Side-chain changes in a minibinder against a hemerythrin-like protein

The site on this fungal hemerythrin-like domain-containing protein posed a mixed chemical problem. A binder had to cover aromatic and aliphatic side chains while accommodating nearby serines, glutamines and histidines, whose polar groups are costly to bury without a partner. All structures and binding effects described here were computed, and none was measured at the bench.

Target sequence: MSDQCDTKNSNDTAPSQGAEVDCDKPEKELPKLTPAEFRVYNRLAEHMDYFHNHFRHSWNELYTACSDNKRPSGVSIRQFLNMGSQFLSQLNVHHSIEEQSIFPVLAKKMPEFKKEVHLLKQHKEIHKGMDRLEAYLMDCRSGEKELRLDEMKKVMDSFGKVLWDHLDDEVKTLRAENMRKYWTQEEMRRLPI

Starting binder, 63 residues: DNKEKAKKLRKLIKKVEALLEEASDQSSSHGHRVDEDNIEFLVRLLKLLKSLYSAFKEEVEEQ

The two are predicted to dock like this:
């Protein structure tokens, strides 16, 4: 049972949980990865996390303005609406790539990426929230609504938690500790992601 | 099938290329800081798309 993957309990002076962990399931614990092996197996997690950090930053620019009820200095209403539209357009393209190409490639061996599982359910909820935000931004752009940052915040709050959970959950699924269960090093190198 | 996936990827590639051209034009005229990060993001997104496209295209041709 190697529950830990890397620096397992290097500083943990106590076991992660009582001594009686029961179980014997012991499954067989996988050997520790060398640093070189870790880099191969963790490649997709690091790659995806780069894209996800971009969305975290973009979300935070919008959300901070909404929470503070104040647009950034020097940013007009039109420019701010464009920031929101840009966030949605880029996130939509990223999700399209995942659904059309990345997840199906990984689903060949990984159940976590098949249609009926957690990650794709998160995508569906996120898309609903993105549609609501896009509709709000369009209403503001057309003059149907006046931009109110407290109302925009409510729309963002309707899907912010599932978005942030998803950004974390996908990368966690791609971490070396999980990828090594399904792929060899050679297969990892040949993945077109 | 891989042929359909390659077609869809080609459409996404064209969309990202257009976004990148627009961002590059605006960077020459106006923005500087945020525009550079956005351009880098789009470049990396385009590289991912092209890698996926090449892989699916290659599989179609081998069949």
């Amino acid at each position: 049972m190697s529950d830990q993957c890397d620096t397992k309990n290097s500083n943990d002076t106590a076991p992660s949980q009582g001594a009686e962990v029961d179980c014997d399931k012991p499954e067989k614990e996988l050997p520790k990865l060398t640093p070189a092996e870790f880099r191969v197996y963790n490649r997709l997690a690091e790659h995806m996390d780069y894209f996800h950090n971009h969305f975290r930053h973009s979300w935070n620019e919008l959300y901070t303005a909404c929470s503070d009820n104040k647009r950034p200095s020097g940013v007009s209403i039109r420019q701010f609406l464009n920031m929101g539209s840009q966030f949605l357009s880029q996130l939509n393209v990223h999700h399209s790539i995942e659904e059309q190409s990345i997840f199906p490639v990984l689903a060949k061996k990984m159940p976590e990426f098949k249609k009926e599982v957690h990650l794709l359910k998160q995508h569906k909820e996120i898309h609903k929230g993105m549609d609501r935000l896009e509709a709000y931004l369009m209403d503001c752009r057309s003059g149907e609504k006046e931009l109110r940052l407290d109302e925009m915040k409510k729309v963002m709050d309707s899907f912010g938690k599932v978005l942030w959970d998803h950004l974390d959950d996908e990368v966690k699924t791609l971490r070396a500790e999980n990828m090594r269960k399904y792929w060899t090093q050679e297969e990892m190198r040949r993945l077109p992601i | 099938d891989n042929k359909e996936k390659a077609k869809k990827l080609r459409k996404l590639i064209k969309k990202v290329e257009a976004l990148l051209e627009e961002a590059s034009d605006q960077s020459s005229s106006h923005g500087h800081r945020v525009d550079e990060d956005n351009i880098e993001f789009l470049v990396r997104l385009l590289k991912l798309l092209k890698s996926l496209y090449s892989a699916f295209k290659e599989e179609v041709e081998e069949q």

On the binder's first helix, K8, L12 and K15 lay along the target from Q100 to V93. On its second, F41 sat among target F51, H54, F55 and Q90, R44 lay against target Y50 and F51, and L45 bridged target F51 and I97. Binder N38 hydrogen-bonded to target Q90, and binder S51 to the backbone of target P192. A script chose the changes, and each variant was built on and compared with the incumbent, the best design so far.

The first variant changed K to L at position 5, F to Y at 41 and R to V at 44, and was predicted to impair binding. Y41 and V44 kept their aromatic neighbours, but binder L45 left target F51 and binder S51 lost its hydrogen bond. The second helix may have seated less well.

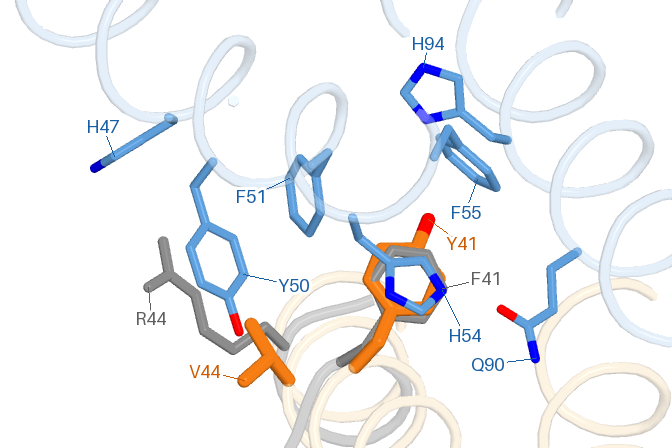
F to Y at 41 and R to V at 44, old side chains gray and new ones orange, with target Y50, F51, H54 and F55 in blue. These views use one predicted model apiece and draw its polar contacts as dashes; the text counts only contacts that most of the models share.

Changing K to R at position 8, L to P at 48 and L to M at 52 left predicted binding about level. P48 gave up target F51 and I193, while the longer M52 reached I193, possibly compensating.

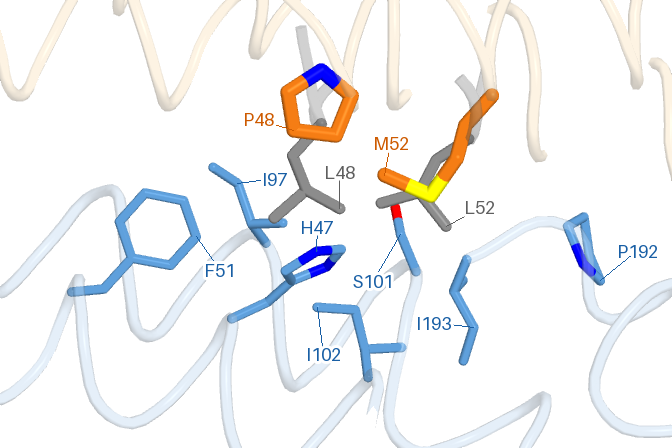
L to M at 52 and L to P at 48, with target F51, S101, P192 and I193.

L to W at position 19, E to L at 40 and F to K at 41 were predicted to destabilize the complex severely. No reliable binding arrangement emerged. Placing a charge in the target's aromatic cluster was a plausible cause, though not an isolated one.

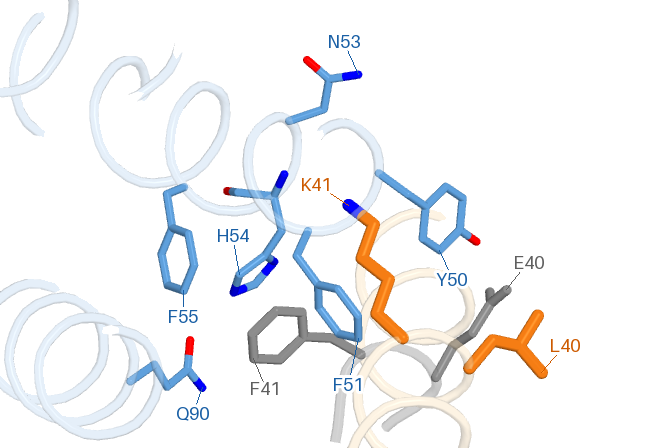
F to K at 41 and E to L at 40, with target Y50, F51, H54 and F55.

With L to S at position 12, N to Q at 38 and R to I at 44, the prediction was impaired binding. The small, polar serine lost leucine's packing against target S96 and I97, and Q38 did not preserve the hydrogen bond to target Q90. I44 retained arginine's neighbours.

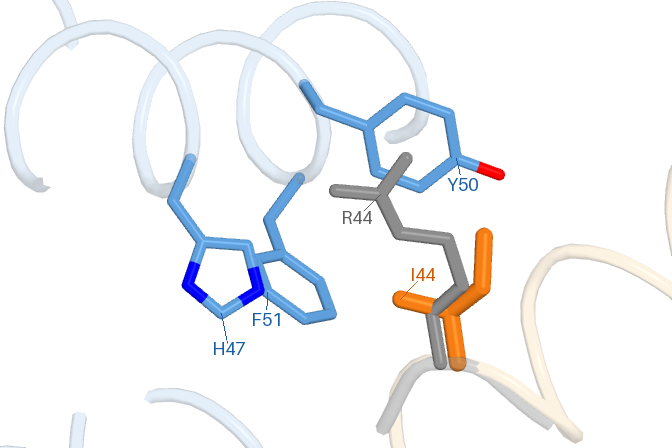
R to I at 44, with target H47, Y50 and F51.

K to I at position 15, F to L at 41 and L to I at 52 made little difference to predicted stability. L41 fell short of target F55 and I52 of target P192. New packing of binder L19 against target S89 may have helped offset this, and the starting design remained the incumbent.

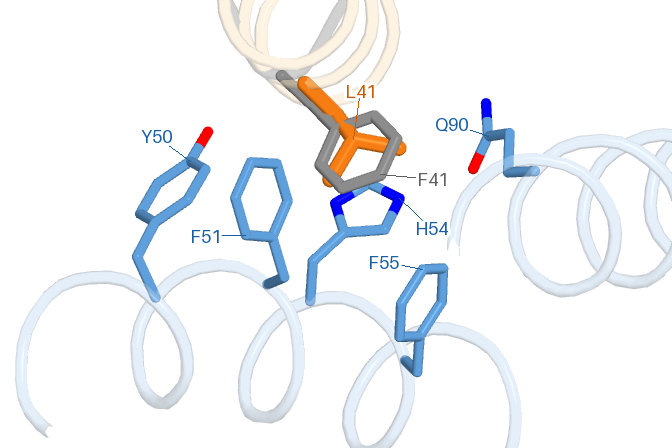
F to L at 41, with target F51, H54, F55 and Q90.

K to R at position 5, F to P at 41 and L to V at 49 were predicted to improve binding, and all were carried forward. Where lysine had only grazed the target, R5 hydrogen-bonded to the backbone of target Q100 and lay against P104. Arginine's guanidinium is well suited to a backbone carbonyl. P41 touched target Y50 and H54 but gave up F51 and F55, while V49 kept target I97. Binder E22 also gained a hydrogen bond to target Q86, so closer seating of the first helix may have helped.

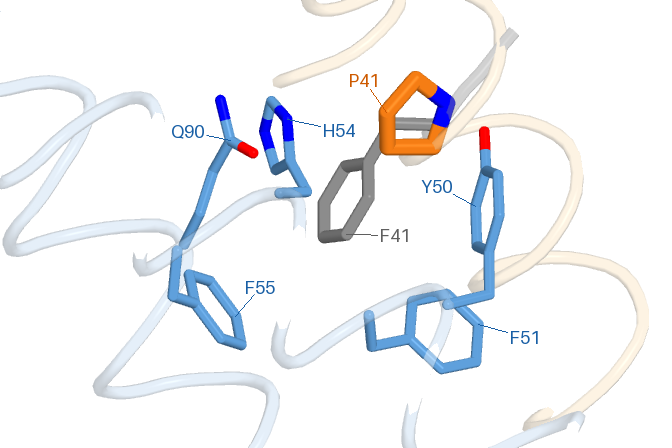
F to P at 41, with target Y50, F51, H54 and F55.

On this incumbent, A to G at position 18, S to A at 29 and L to K at 45 were predicted to impair binding greatly. The binder could not be placed with confidence. Only L45 had made steady contact, with target F51 and I97, but glycine could have weakened the first helix, so the cause stayed open.

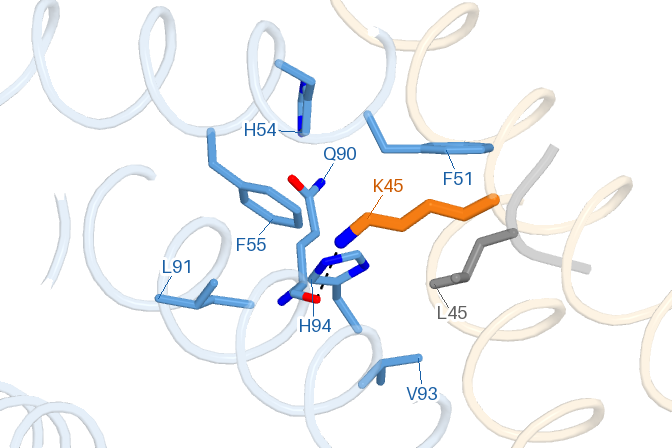
L to K at 45, with target F51, V93 and H94.

Changing L to S at position 19, R to Y at 44 and F to Y at 56 brought a large predicted destabilization and no dependable model of the complex. L19 had covered target S89 and Q90, and F56 target S101 and V105. Lost nonpolar packing was one possible explanation.

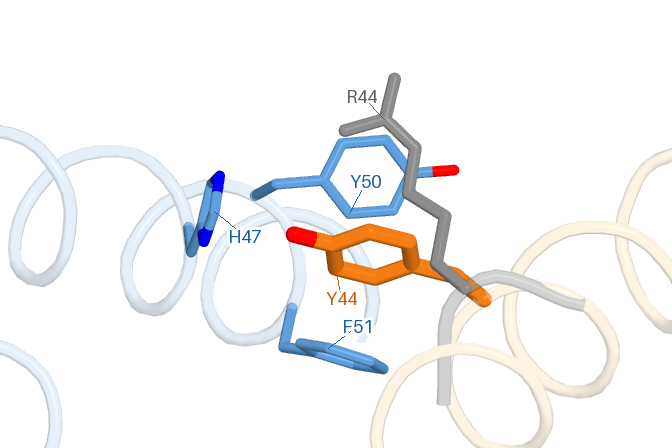
R to Y at 44, with target H47, Y50 and F51.

L to I at position 9, P to Q at 41 and S to T at 51 were predicted to impair binding sharply. I9 withdrew from target S101, Q41 left target Y50, and T51 lost the hydrogen bond to target P192. Bonds to target Q86 and Q90 also disappeared. Isoleucine and threonine branch close to the backbone and may have fitted these helical positions poorly.

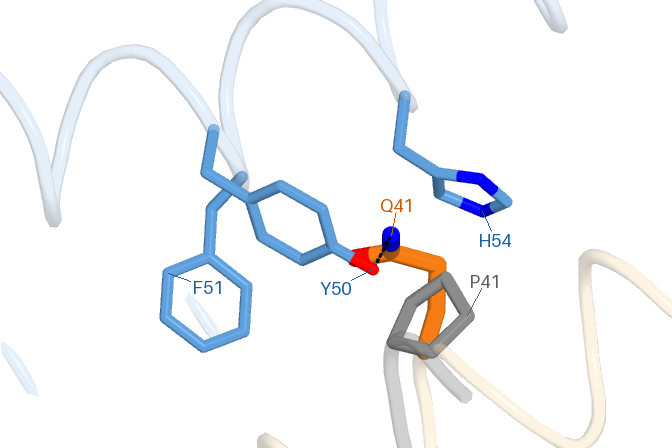
P to Q at 41, with target Y50, F51 and H54.

Together, E to R at position 40, R to P at 44 and L to I at 48 were predicted to destabilize the complex greatly, leaving no trustworthy placement. R44 had covered target Y50 and F51, and L48 target H47, F51 and I193. A second proline one turn from binder P41 may have distorted the helix.

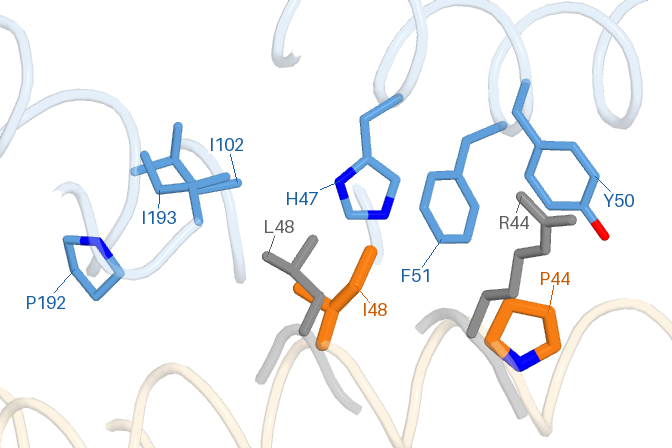
L to I at 48 and R to P at 44, with target H47, Y50, F51 and I193.

The variant with L to F at position 19, P to F at 41 and F to T at 56 was predicted to stabilize the complex and became the incumbent. F19 added target V93 to leucine's contacts with S89 and Q90. The restored F41 regained target F51 and F55, and its backbone hydrogen-bonded to target Y50. The two broad rings may have outweighed the packing lost at 56 and the lost bonds to target Q86 and H54, though no change was tested alone.

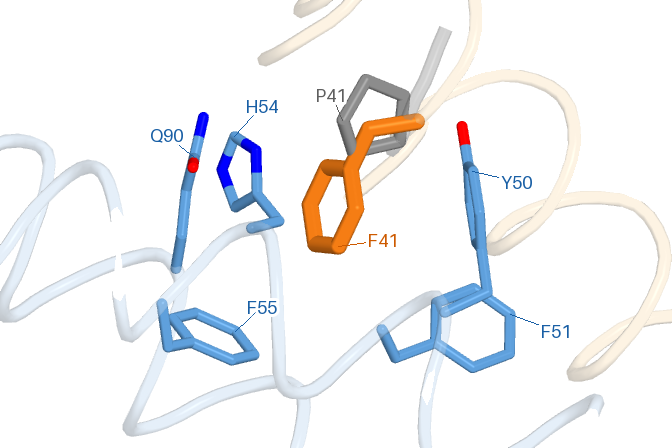
P to F at 41, with target Y50, F51, H54 and F55.

R to E at position 33, D to A at 37 and L to K at 45 left predicted binding essentially unchanged. E33 stayed clear of the target and A37 only brushed it. K45 kept leucine's contacts with target F51 and I97 and hydrogen-bonded to H94. Its hydrocarbon stem apparently stood in for leucine, suggesting that the earlier loss involving K45 depended on the accompanying changes or on that incumbent.

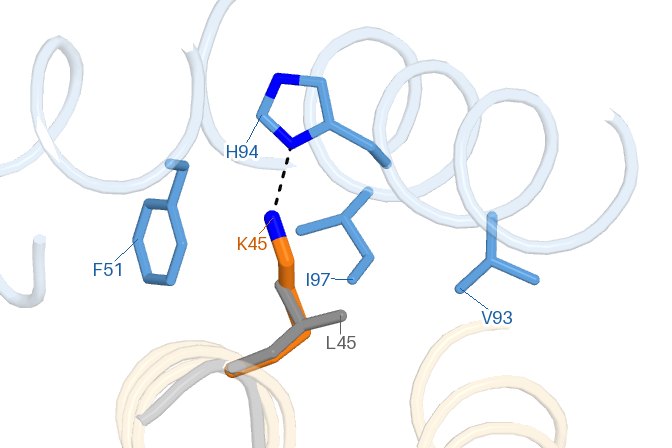
L to K at 45, with target F51, V93, H94 and I97.

With F to M at position 19, R to E at 33 and I to V at 39, predicted stability held steady. Methionine, also large and nonpolar, covered the same target residues as phenylalanine: S89, Q90 and V93. The other two positions made no lasting contact.

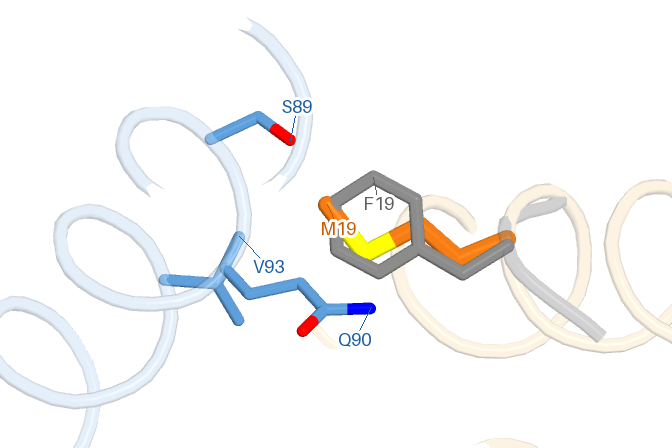
F to M at 19, with target S89, Q90 and V93.

L to Y at position 9, L to H at 12 and R to F at 44 were predicted to impair binding severely. Y9 and H12 gained hydrogen bonds to target S101 and S96 respectively, and F44 reached target H47. However, binder R5 lost packing against target Q100 and S101, and binder L52 left target I102. The rings may have crowded the interface, although the contacts did not fully explain so large a loss.

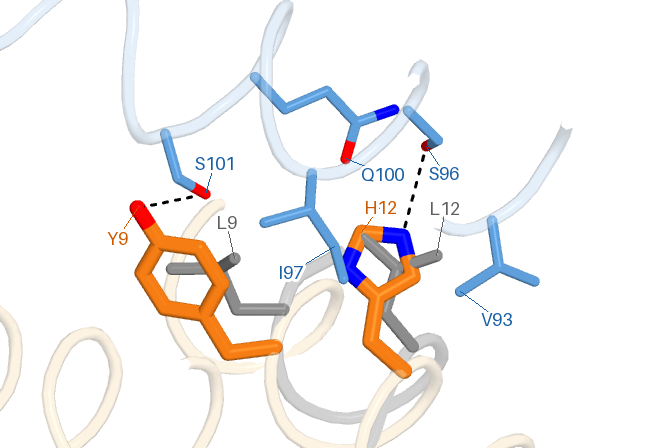
L to H at 12 and L to Y at 9, with target S96, I97, Q100 and S101.

Changing K to N at position 8, R to L at 44 and L to F at 52 was predicted to destabilize the complex greatly. L44 kept arginine's neighbours and F52 added target I193, but the shorter N8 scarcely reached target Q100. Binder R5 also lost its hydrogen bond and packing there, suggesting that this end of the first helix had loosened.

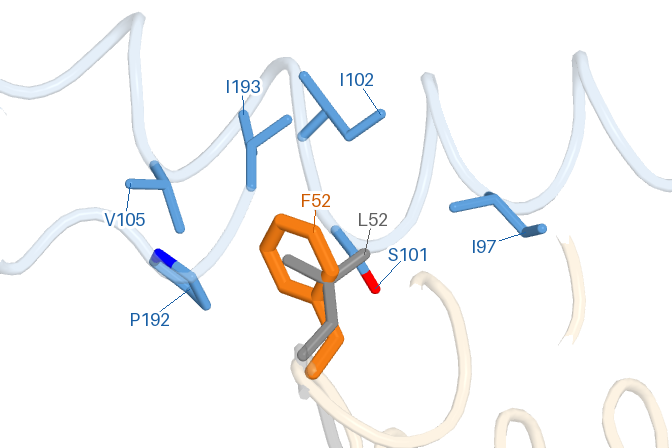
L to F at 52, with target S101, I102, P192 and I193.

K to F at position 14, L to H at 42 and L to K at 45 were predicted to be roughly neutral. F14 stayed off the target, H42 settled against target Q90, and K45 again bonded to target H94. Binder N38 lost its bond to target Q90, perhaps cancelling those gains.

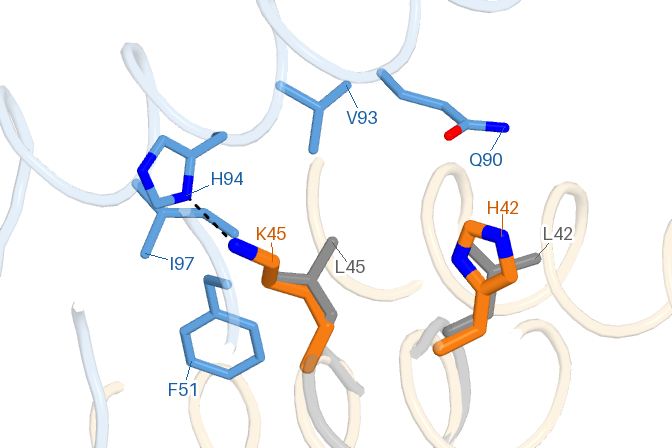
L to K at 45 and L to H at 42, with target F51, Q90, H94 and I97.

K to E at position 3, H to R at 30 and R to E at 33 had no appreciable effect on predicted binding. None held a contact with the target before or after, which probably explained their tolerance of altered charge.

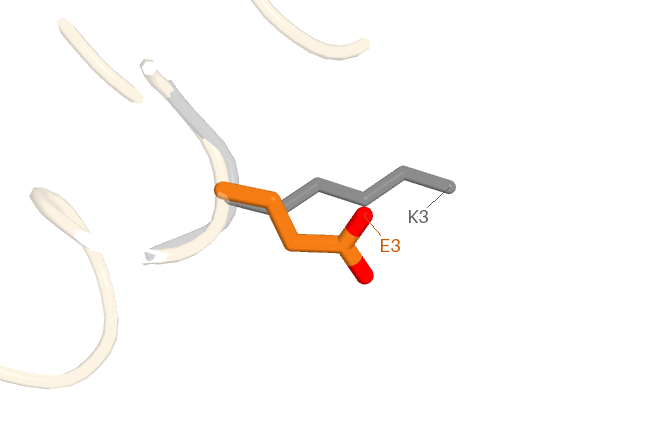
K to E at 3, with no target residue near enough to be drawn.

The best design overall carried K to R at position 5, L to F at 19, L to V at 49 and F to T at 56, with the original F restored at 41. It was predicted to bind far better than the start, and its confidently modelled interface included a salt bridge from binder E59 to target K108.

Final binder: DNKERAKKLRKLIKKVEAFLEEASDQSSSHGHRVDEDNIEFLVRLLKLVKSLYSATKEEVEEQ

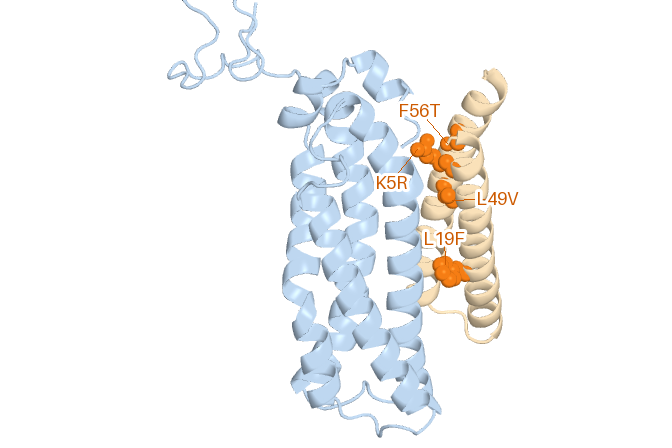
The whole final complex, target pale blue and binder pale orange, with side chains that differ from the start as orange spheres.

The predictions favored a binder with both helices seated on the target, although grouped changes left each position's role an inference. On the first helix, they favored arginine at 5 to reach the backbone of target Q100, a long side chain at 8, leucines at 9 and 12, and a large nonpolar residue, F or M, at 19 over target S89, Q90 and V93. On the second, they favored phenylalanine at 41 in the target's aromatic cluster, though L and P were accommodated. The best design also kept arginine at 44, hydrocarbon at 45 across target F51 and I97, aliphatic residues at 48, 49 and 52, and hydrogen bonds from N38 and S51.

The predictions disfavored variants with K or Q at 41, serine at 12 or 19, rings at 9 and 12, or glycine at 18. Every variant that replaced R44 also fared worse, even when its contacts survived. New hydrogen bonds did not by themselves improve predicted binding, and changes away from the interface offered no evident gain.